Researcher: A loop phenylalanine, nestled against a nanobody's framework, marks this site on the protease inhibitor Inh from Burkholderiaceae.

The target sequence: MKILKSIPLGCALIVFSHSVGAFSHSFNGEWDWRDAPISRTFSVDLKQHGRKLRGQYCAVAQNGNRVDCDDEENSNIEGDIDAAGQSATVSFSSFFGAKNGKAKIKMSDGRLIWHIIKNPTGGEFYAPSDAILDRH

The starting nanobody: QVQLQESGGGLVQPGGSLRLSCAASGFTDNVVSASWVRQAPGEGREWVSSINIIIDSIYYADSVKGRFTIARDNVKNTLYLLMDSLKSDDTAVYYCARFAYVDGRYKNSWGQGTQVTVSS

Co-folded model of the target and the binder:
């Protein structure tokens, strides 16, 4: 007679961790402008913590003669993801000292859309006004 | 990681000359371009000159053409900026930058800077 009574004990223990969904979002990761004009590149590395978004771009123009990048992990992008979770408004600076730029970052069909709302000032910058980036 | 160290700055009179050096150490492979960039007091950084190593081309900002010469020594891993006919407007901290392609991504390293002061 195999009673495990079948029930009693098994169950209790089946504490399934369920949880849940972890949403892996969506903005995290490395993003590249694959259709950039031949003289330019643009990439953005983003980290998302809750609704906070931070990141660093590398913007190159004139075939590498203008390099608005830094290999130190110095964030130059920060802002908040909107309540709907699909876009963020960020402030950004350039590695040439331009400050107080504003950009919209939007997720669409698995791609990252970058659009400058307000140019940074007080220095040079080489981030494009518009880019559609793919996950690296 | 690469480390860049500028030297050769100092105080000079208008019309004088200086030679800046930028020594690179650490990982120095896969260089695409090397540049000089300057920052005057209270201002942002201004691009001065680049060597594009891939296509072997040299570029200057209009403000320095005819007065400055960029050069590099591949054996010593050193970038130079020869500055002639210096003006007070050339007063700035001068940084070198090394742009490289590492692990499928572009990376740019900045030096710590050397001060150039043009004053009588």
């Amino acid at each position: 007679m195999k009673i495990l009574k079948s029930i009693p004990l098994g169950c209790a223990l089946i504490v399934f961790s369920h949880s849940v969904g972890a949403f892996s979002h969506s903005f995290n990761g490395e993003w590249d402008w694959r259709d950039a004009p031949i003289s330019r590149t643009f990439s953005v590395d983003l980290k998302q913590h809750g609704r906070k978004l931070r990141g660093q771009y590398c913007a190159v123009a004139q075939n590498g003669n203008r390099v608005d990048c830094d290999d130190e992990e110095n964030s130059n992008i920060e802002g908040d993801i909107d309540a709907a979770g699909q876009s963020a408004t960020v402030s950004f600076s350039s590695f040439f000292g331009a400050k107080n730029g504003k950009a919209k970052i939007k997720m669409s069909d698995g791609r990252l859309i970058w659009h400058i709302i307000k140019n940074p000032t007080g220095g040079e910058f080489y981030a494009p006004s518009d880019a559609i980036l793919d996950r690296h | 990681q690469v480390q860049l160290q500028e030297s050769g700055g100092g105080l000079v009179q208008p019309g004088g000359s200086l030679r800046l050096s930028c020594a690179a150490s650490g990982f120095t492979d896969n260089v695409v371009s090397a540049s000089w960039v300057r920052q005057a007091p209270g201002e942002g950084r201004e691009w001065v000159s680049s060597i594009n190593i891939i296509i072997d081309s040299i570029y200057y900002a209009d403000s320095v053409k005819g007065r400055f010469t960029i050069a590099r020594d591949n054996v010593k891993n050193t970038l130079y900026l020869l500055m002639d006919s210096l003006k007070s407007d050339d007063t700035a901290v001068y940084y070198c930058a090394r742009f490289a392609y590492v692990d499928g991504r572009y990376k740019n390293s900045w030096g710590q800077g050397t001060q150039v002061t043009v004053s009588s």

How do they meet?

Modeller: Every structure and binding change here is computed from modelled interfaces, not measured. Numbering is sequential along each chain and follows no antibody scheme. That phenylalanine, target Phe96, lies against binder Val37, Arg45 and Trp110. The binder's CDR2 loop meets target Asn63 and Asn65, while its CDR3 covers target Val60 and Val67 and reaches the acidic Glu30 and Asp71. Each step is compared with the reference, the best design so far.

Researcher: Does the nanobody bind better with p.Asn108Leu?

Modeller: No, it is predicted to bind far worse. Binder Asn108 rests against target Val67 and Cys69 and hydrogen-bonds to the backbones of Cys69 and Asp71. Leucine's side chain cannot hydrogen-bond, but the variant has no reliable placement, so the cause is uncertain.

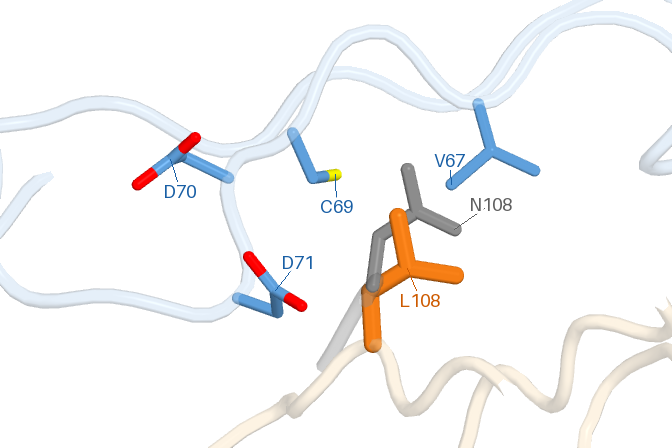
The p.Asn108Leu swap by target Val67, Cys69 and Asp71, with the old side chain gray, the new one orange and target residues blue. Here and below, any dashes link polar atoms that lie close in one sampled model; the text counts only contacts that most of the models share.

Researcher: Would binding suffer with p.Phe99Leu?

Modeller: No, predicted binding improves greatly, and this becomes the reference. Leucine keeps the ring's hydrophobic contacts with target Val60 and Val67, while binder Arg105 gains contact with target Asp32, and binder Tyr106 with target Val60. The smaller side chain may let CDR3 settle closer.

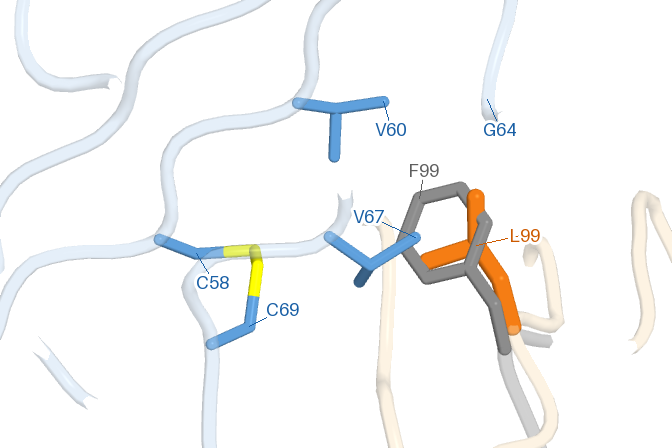
The p.Phe99Leu swap beside target Val60, Gly64 and Val67.

Researcher: Is p.Asn108Tyr an improvement or a regression?

Modeller: A large predicted regression. Tyrosine still contacts target Val67 and Cys69 but loses asparagine's hydrogen bonds. Binder Ser109 and Arg45 also lose bonds to target Asp71 and Phe95 respectively, although binder Trp110 gains one to Asp71. The ring may be too bulky here.

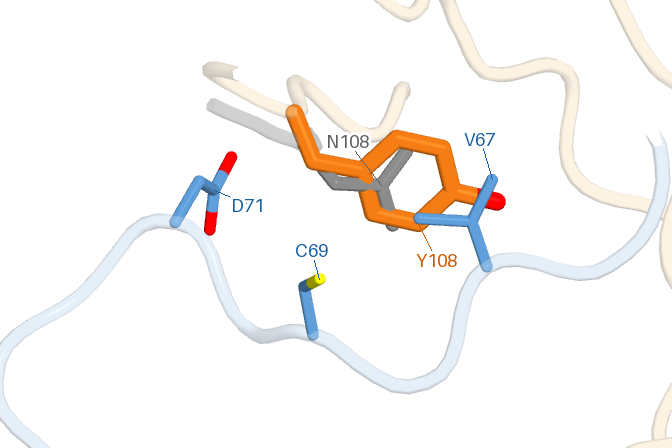
The p.Asn108Tyr swap near target Val67, Cys69 and Asp71.

Researcher: Would p.Ser50Leu, in CDR2, make the complex more or less stable?

Modeller: Less stable, in the model. Leucine still touches target Asn65 but cannot make serine's hydrogen bond to its backbone. Binder Trp47 and Ser33 also lose bonds to target Asn65 and Gly64 respectively. New contacts from Trp47 to target Val67 and Phe96 apparently do not compensate.

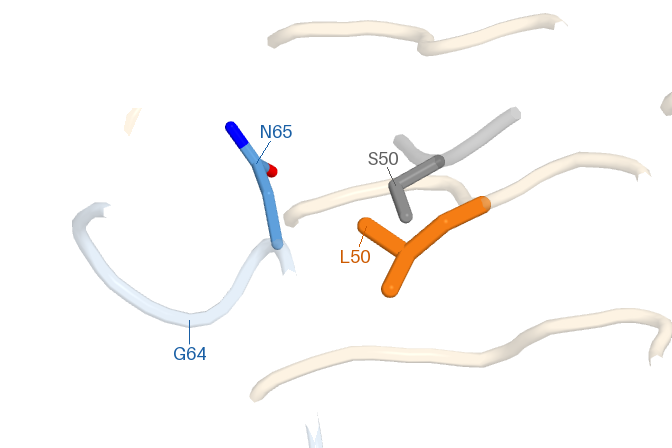
The p.Ser50Leu swap with target Gly64 and Asn65.

Researcher: Does p.Ser109Val give better binding?

Modeller: No, the prediction is worse. Binder Ser109 hydrogen-bonds to target Asp71, whereas valine sets a nonpolar group against that acidic residue, probably a poor exchange. Binder Asn108 also loses packing against target Cys69, and binder Arg45 its bond to target Phe95.

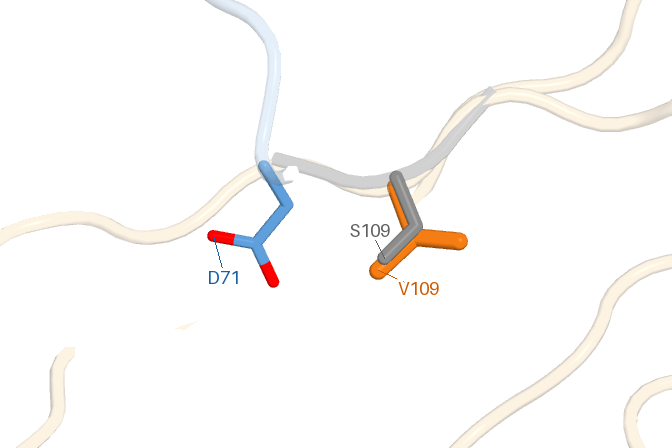
The p.Ser109Val swap beside target Asp71.

Researcher: Would p.Leu99Trp hurt binding?

Modeller: Yes, predicted binding suffers badly. Binder Leu99 fits against target Val60 and Val67, and tryptophan's double ring plausibly overfills that space. No dependable arrangement emerges to confirm this.

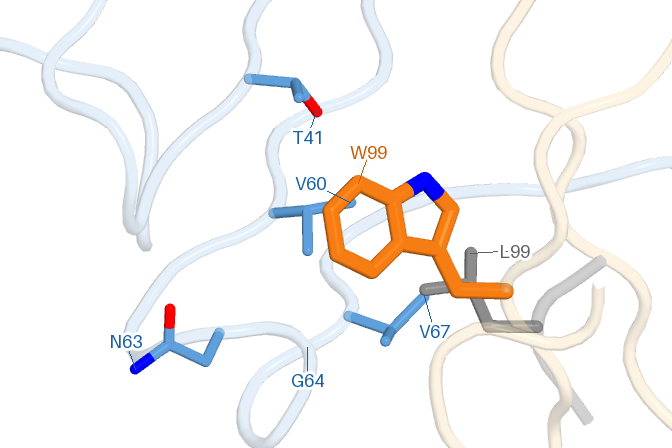
The p.Leu99Trp swap among target Thr41, Val60 and Val67.

Researcher: Is p.Ser50Lys a gain or a loss?

Modeller: A large predicted loss, with no trustworthy bound structure. Binder Ser50 sits close against the backbone of target Asn65, where a long, charged side chain probably has little room.

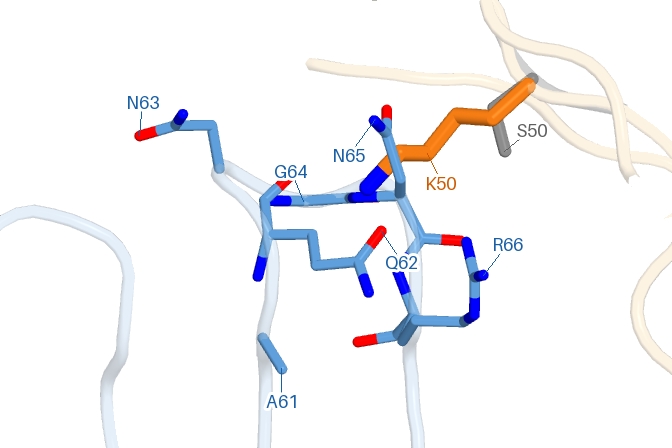
The p.Ser50Lys variant laid onto the earlier design's pose, near target Gly64, Asn65 and Arg66.

Researcher: What happens to the complex's stability with p.Arg105Asn?

Modeller: It is expected to fall sharply. In the reference, binder Arg105 forms salt bridges with target Glu30, Asp32 and Asp45 and lies against His136. The variant's contacts are uncertain, but short, neutral asparagine presumably cannot satisfy that acidic cluster.

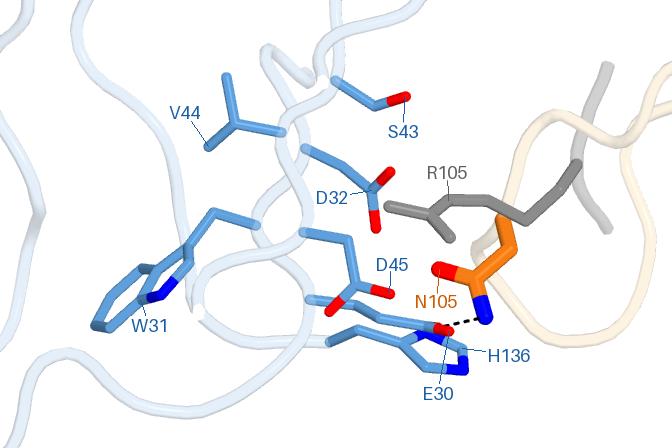
The p.Arg105Asn swap with target Glu30, Asp32, Asp45 and His136.

Researcher: Does the nanobody bind better with p.Lys107Tyr?

Modeller: No, far worse by prediction. Binder Lys107 only grazes target Asp71, and the variant cannot be placed with confidence. The contacts do not explain so large a drop.

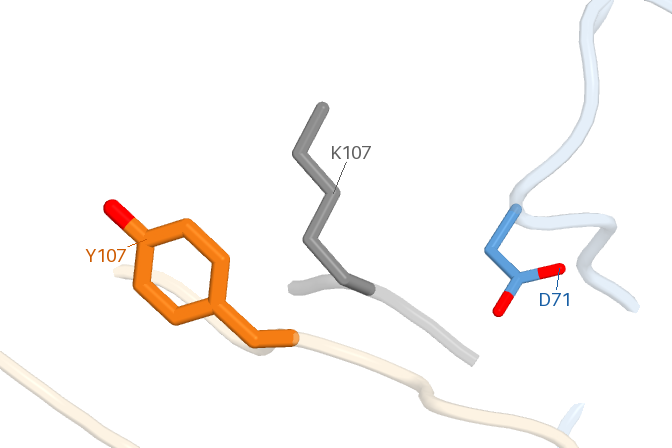
The p.Lys107Tyr swap near target Asp71.

Researcher: Would binding suffer with p.Arg105His?

Modeller: Yes, severely in the model, which finds no convincing binding geometry. Histidine is shorter than arginine and mostly uncharged at neutral pH, so it probably cannot replace the salt bridges to target Glu30, Asp32 and Asp45.

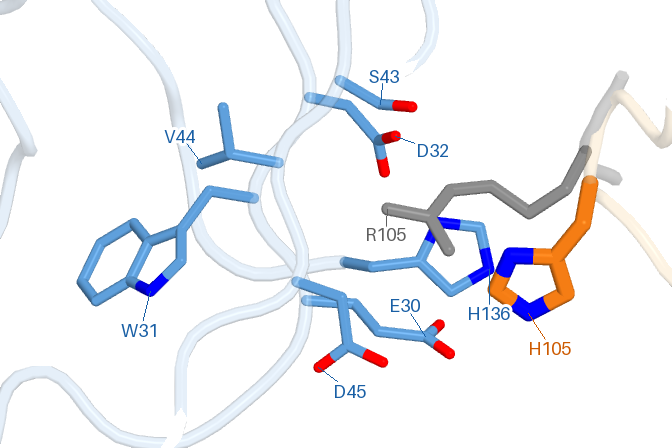
The p.Arg105His swap among target Glu30, Asp32, Asp45 and His136.

Researcher: Is p.Tyr106Phe an improvement or a regression?

Modeller: Neither; it is predicted to perform on par, so tyrosine stays. Both rings lie against target Thr41 and Val60, suggesting that the hydroxyl adds little.

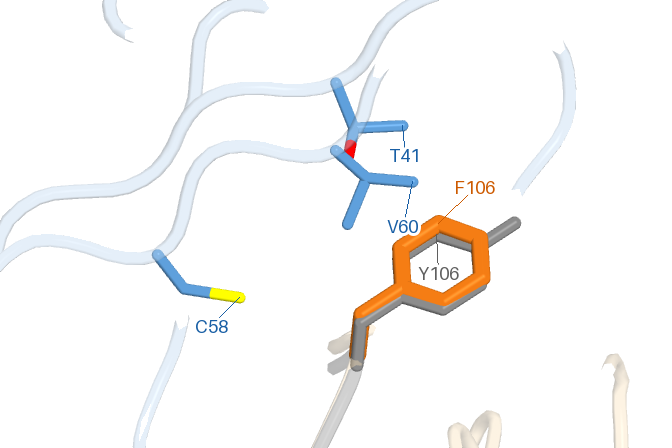
The p.Tyr106Phe swap beside target Thr41, Cys58 and Val60.

Researcher: Would the complex be more or less stable with p.Ser50Pro?

Modeller: Much less stable, as modelled. Proline loses serine's hydrogen bond and only brushes target Asn65 and Arg66. Binder Trp47 gains contacts, but bonds from binder Arg45 to target Phe96 and from binder Asn108 to target Cys69 disappear. Proline's rigid ring may distort the binder's backbone.

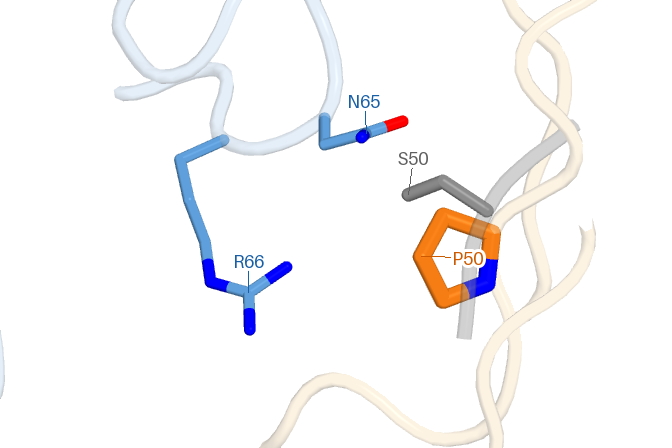
The p.Ser50Pro swap with target Asn65 and Arg66.

Researcher: Does p.Tyr106Ala give better binding?

Modeller: Yes, predicted binding is better, and the swap joins Leu99 in the reference. Alanine retains only faint contact with target Thr41 and Val60. However, binder Tyr101 now touches and hydrogen-bonds to Thr41, and binder Arg105 bonds to the backbone of target Trp31, though binder Arg45 loses its bond to target Phe95. Removing the ring may give its neighbours room.

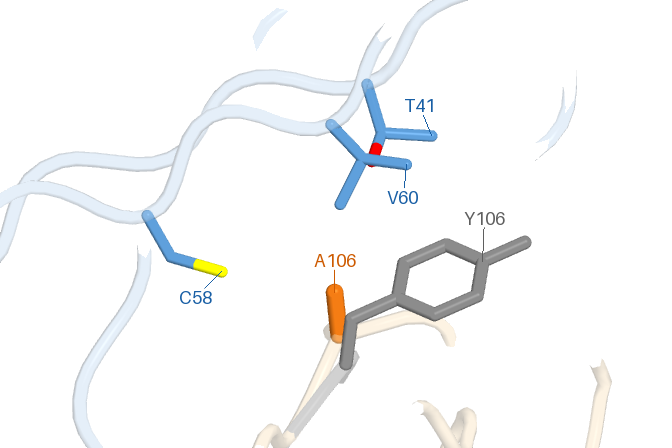
The p.Tyr106Ala swap near target Thr41, Cys58 and Val60.

Researcher: Would p.Asn108Val hurt binding?

Modeller: No, computed binding improves, and valine is carried forward. In the design it replaces, binder Asn108 already lacks its earlier hydrogen bonds and contacts only target Val67. Valine keeps that contact and adds Cys69, Asp70 and Asp71. Its compact shape may fit where leucine and tyrosine do not, although those swaps sit in different backgrounds.

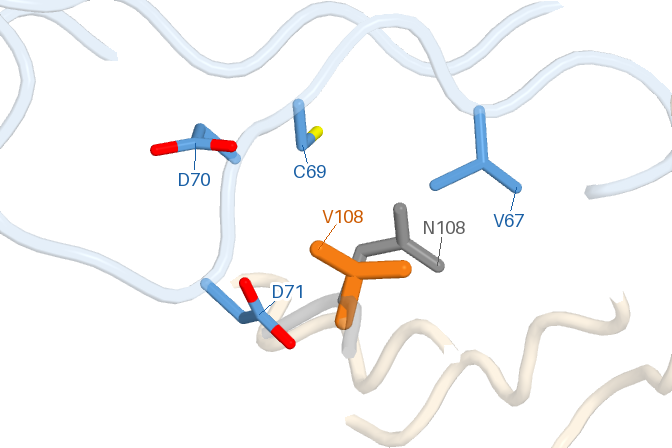
The p.Asn108Val swap among target Val67, Cys69, Asp70 and Asp71.

Researcher: Is p.Leu99Ile an improvement or a regression?

Modeller: A predicted regression. Isoleucine keeps leucine's contacts with target Gly64 and Val67 but loses Val60, and the backbone of binder Trp47 loses its bond to target Glu124. The two side chains are the same size, so the position of the branch probably matters.

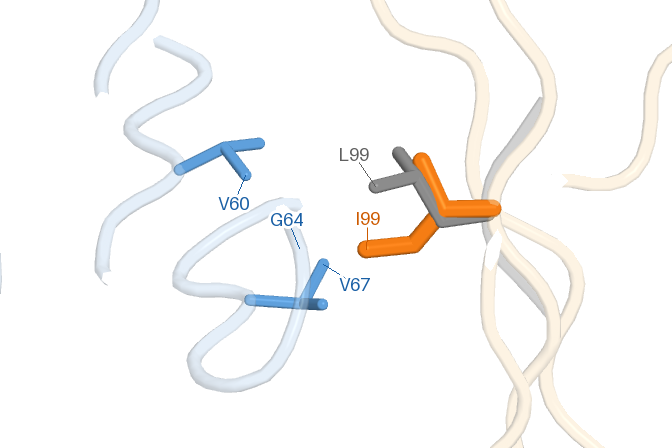
The p.Leu99Ile swap beside target Val60, Gly64 and Val67.

Researcher: Would p.Ser109His make the complex more or less stable?

Modeller: About equally stable in the model, so serine stays. Binder Ser109 now only skims target Asp71, as does histidine. Unlike in the valine step at this position, there is no hydrogen bond to lose, which may explain the tolerance.

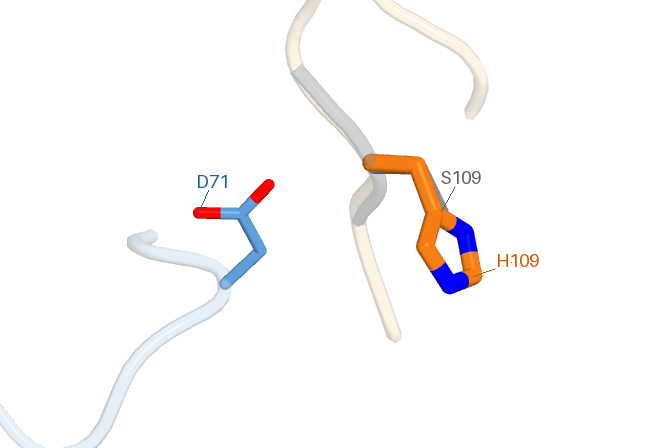
The p.Ser109His swap near target Asp71.

Researcher: Which variant ranks highest overall?

Modeller: The one combining p.Phe99Leu, p.Tyr106Ala and p.Asn108Val. It is predicted to bind far better than the start, with a confidently modelled interface.

Its sequence: QVQLQESGGGLVQPGGSLRLSCAASGFTDNVVSASWVRQAPGEGREWVSSINIIIDSIYYADSVKGRFTIARDNVKNTLYLLMDSLKSDDTAVYYCARLAYVDGRAKVSWGQGTQVTVSS

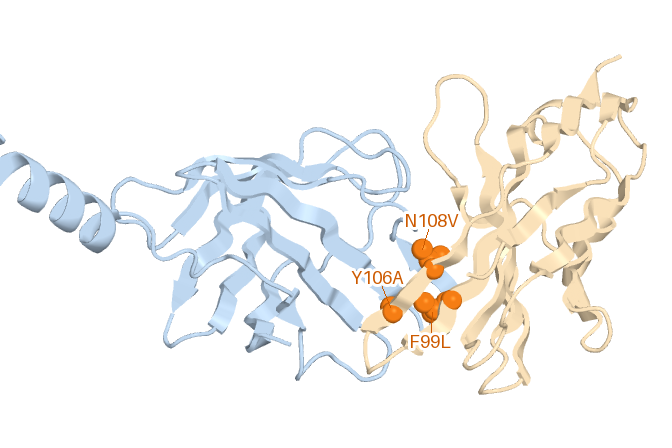
The whole final complex, with the target pale blue, the binder pale orange and side chains that differ from the start as orange spheres.

Researcher: What does this target want from a binder?

Modeller: The predictions favor a long, positive Arg105 facing target Glu30, Asp32 and Asp45, and a small, hydrogen-bonding Ser50 at the backbone of target Asn65. Around target Val60 and Val67, they favor modest aliphatic side chains of a particular shape, binder Leu99 and Val108. A small binder Ala106 appears to let Tyr101 reach target Thr41. Binder Val37, Arg45 and Trp110 surround target Phe96 in both the starting and final designs, though no swap tests them.

The predictions argue against aromatics or isoleucine at binder position 99, leucine or tyrosine at 108, larger residues or proline at 50, shorter neutral residues at 105, and tyrosine at 107. Position 109 seems to prefer serine to valine while it hydrogen-bonds to target Asp71, and to accept histidine when that bond is absent.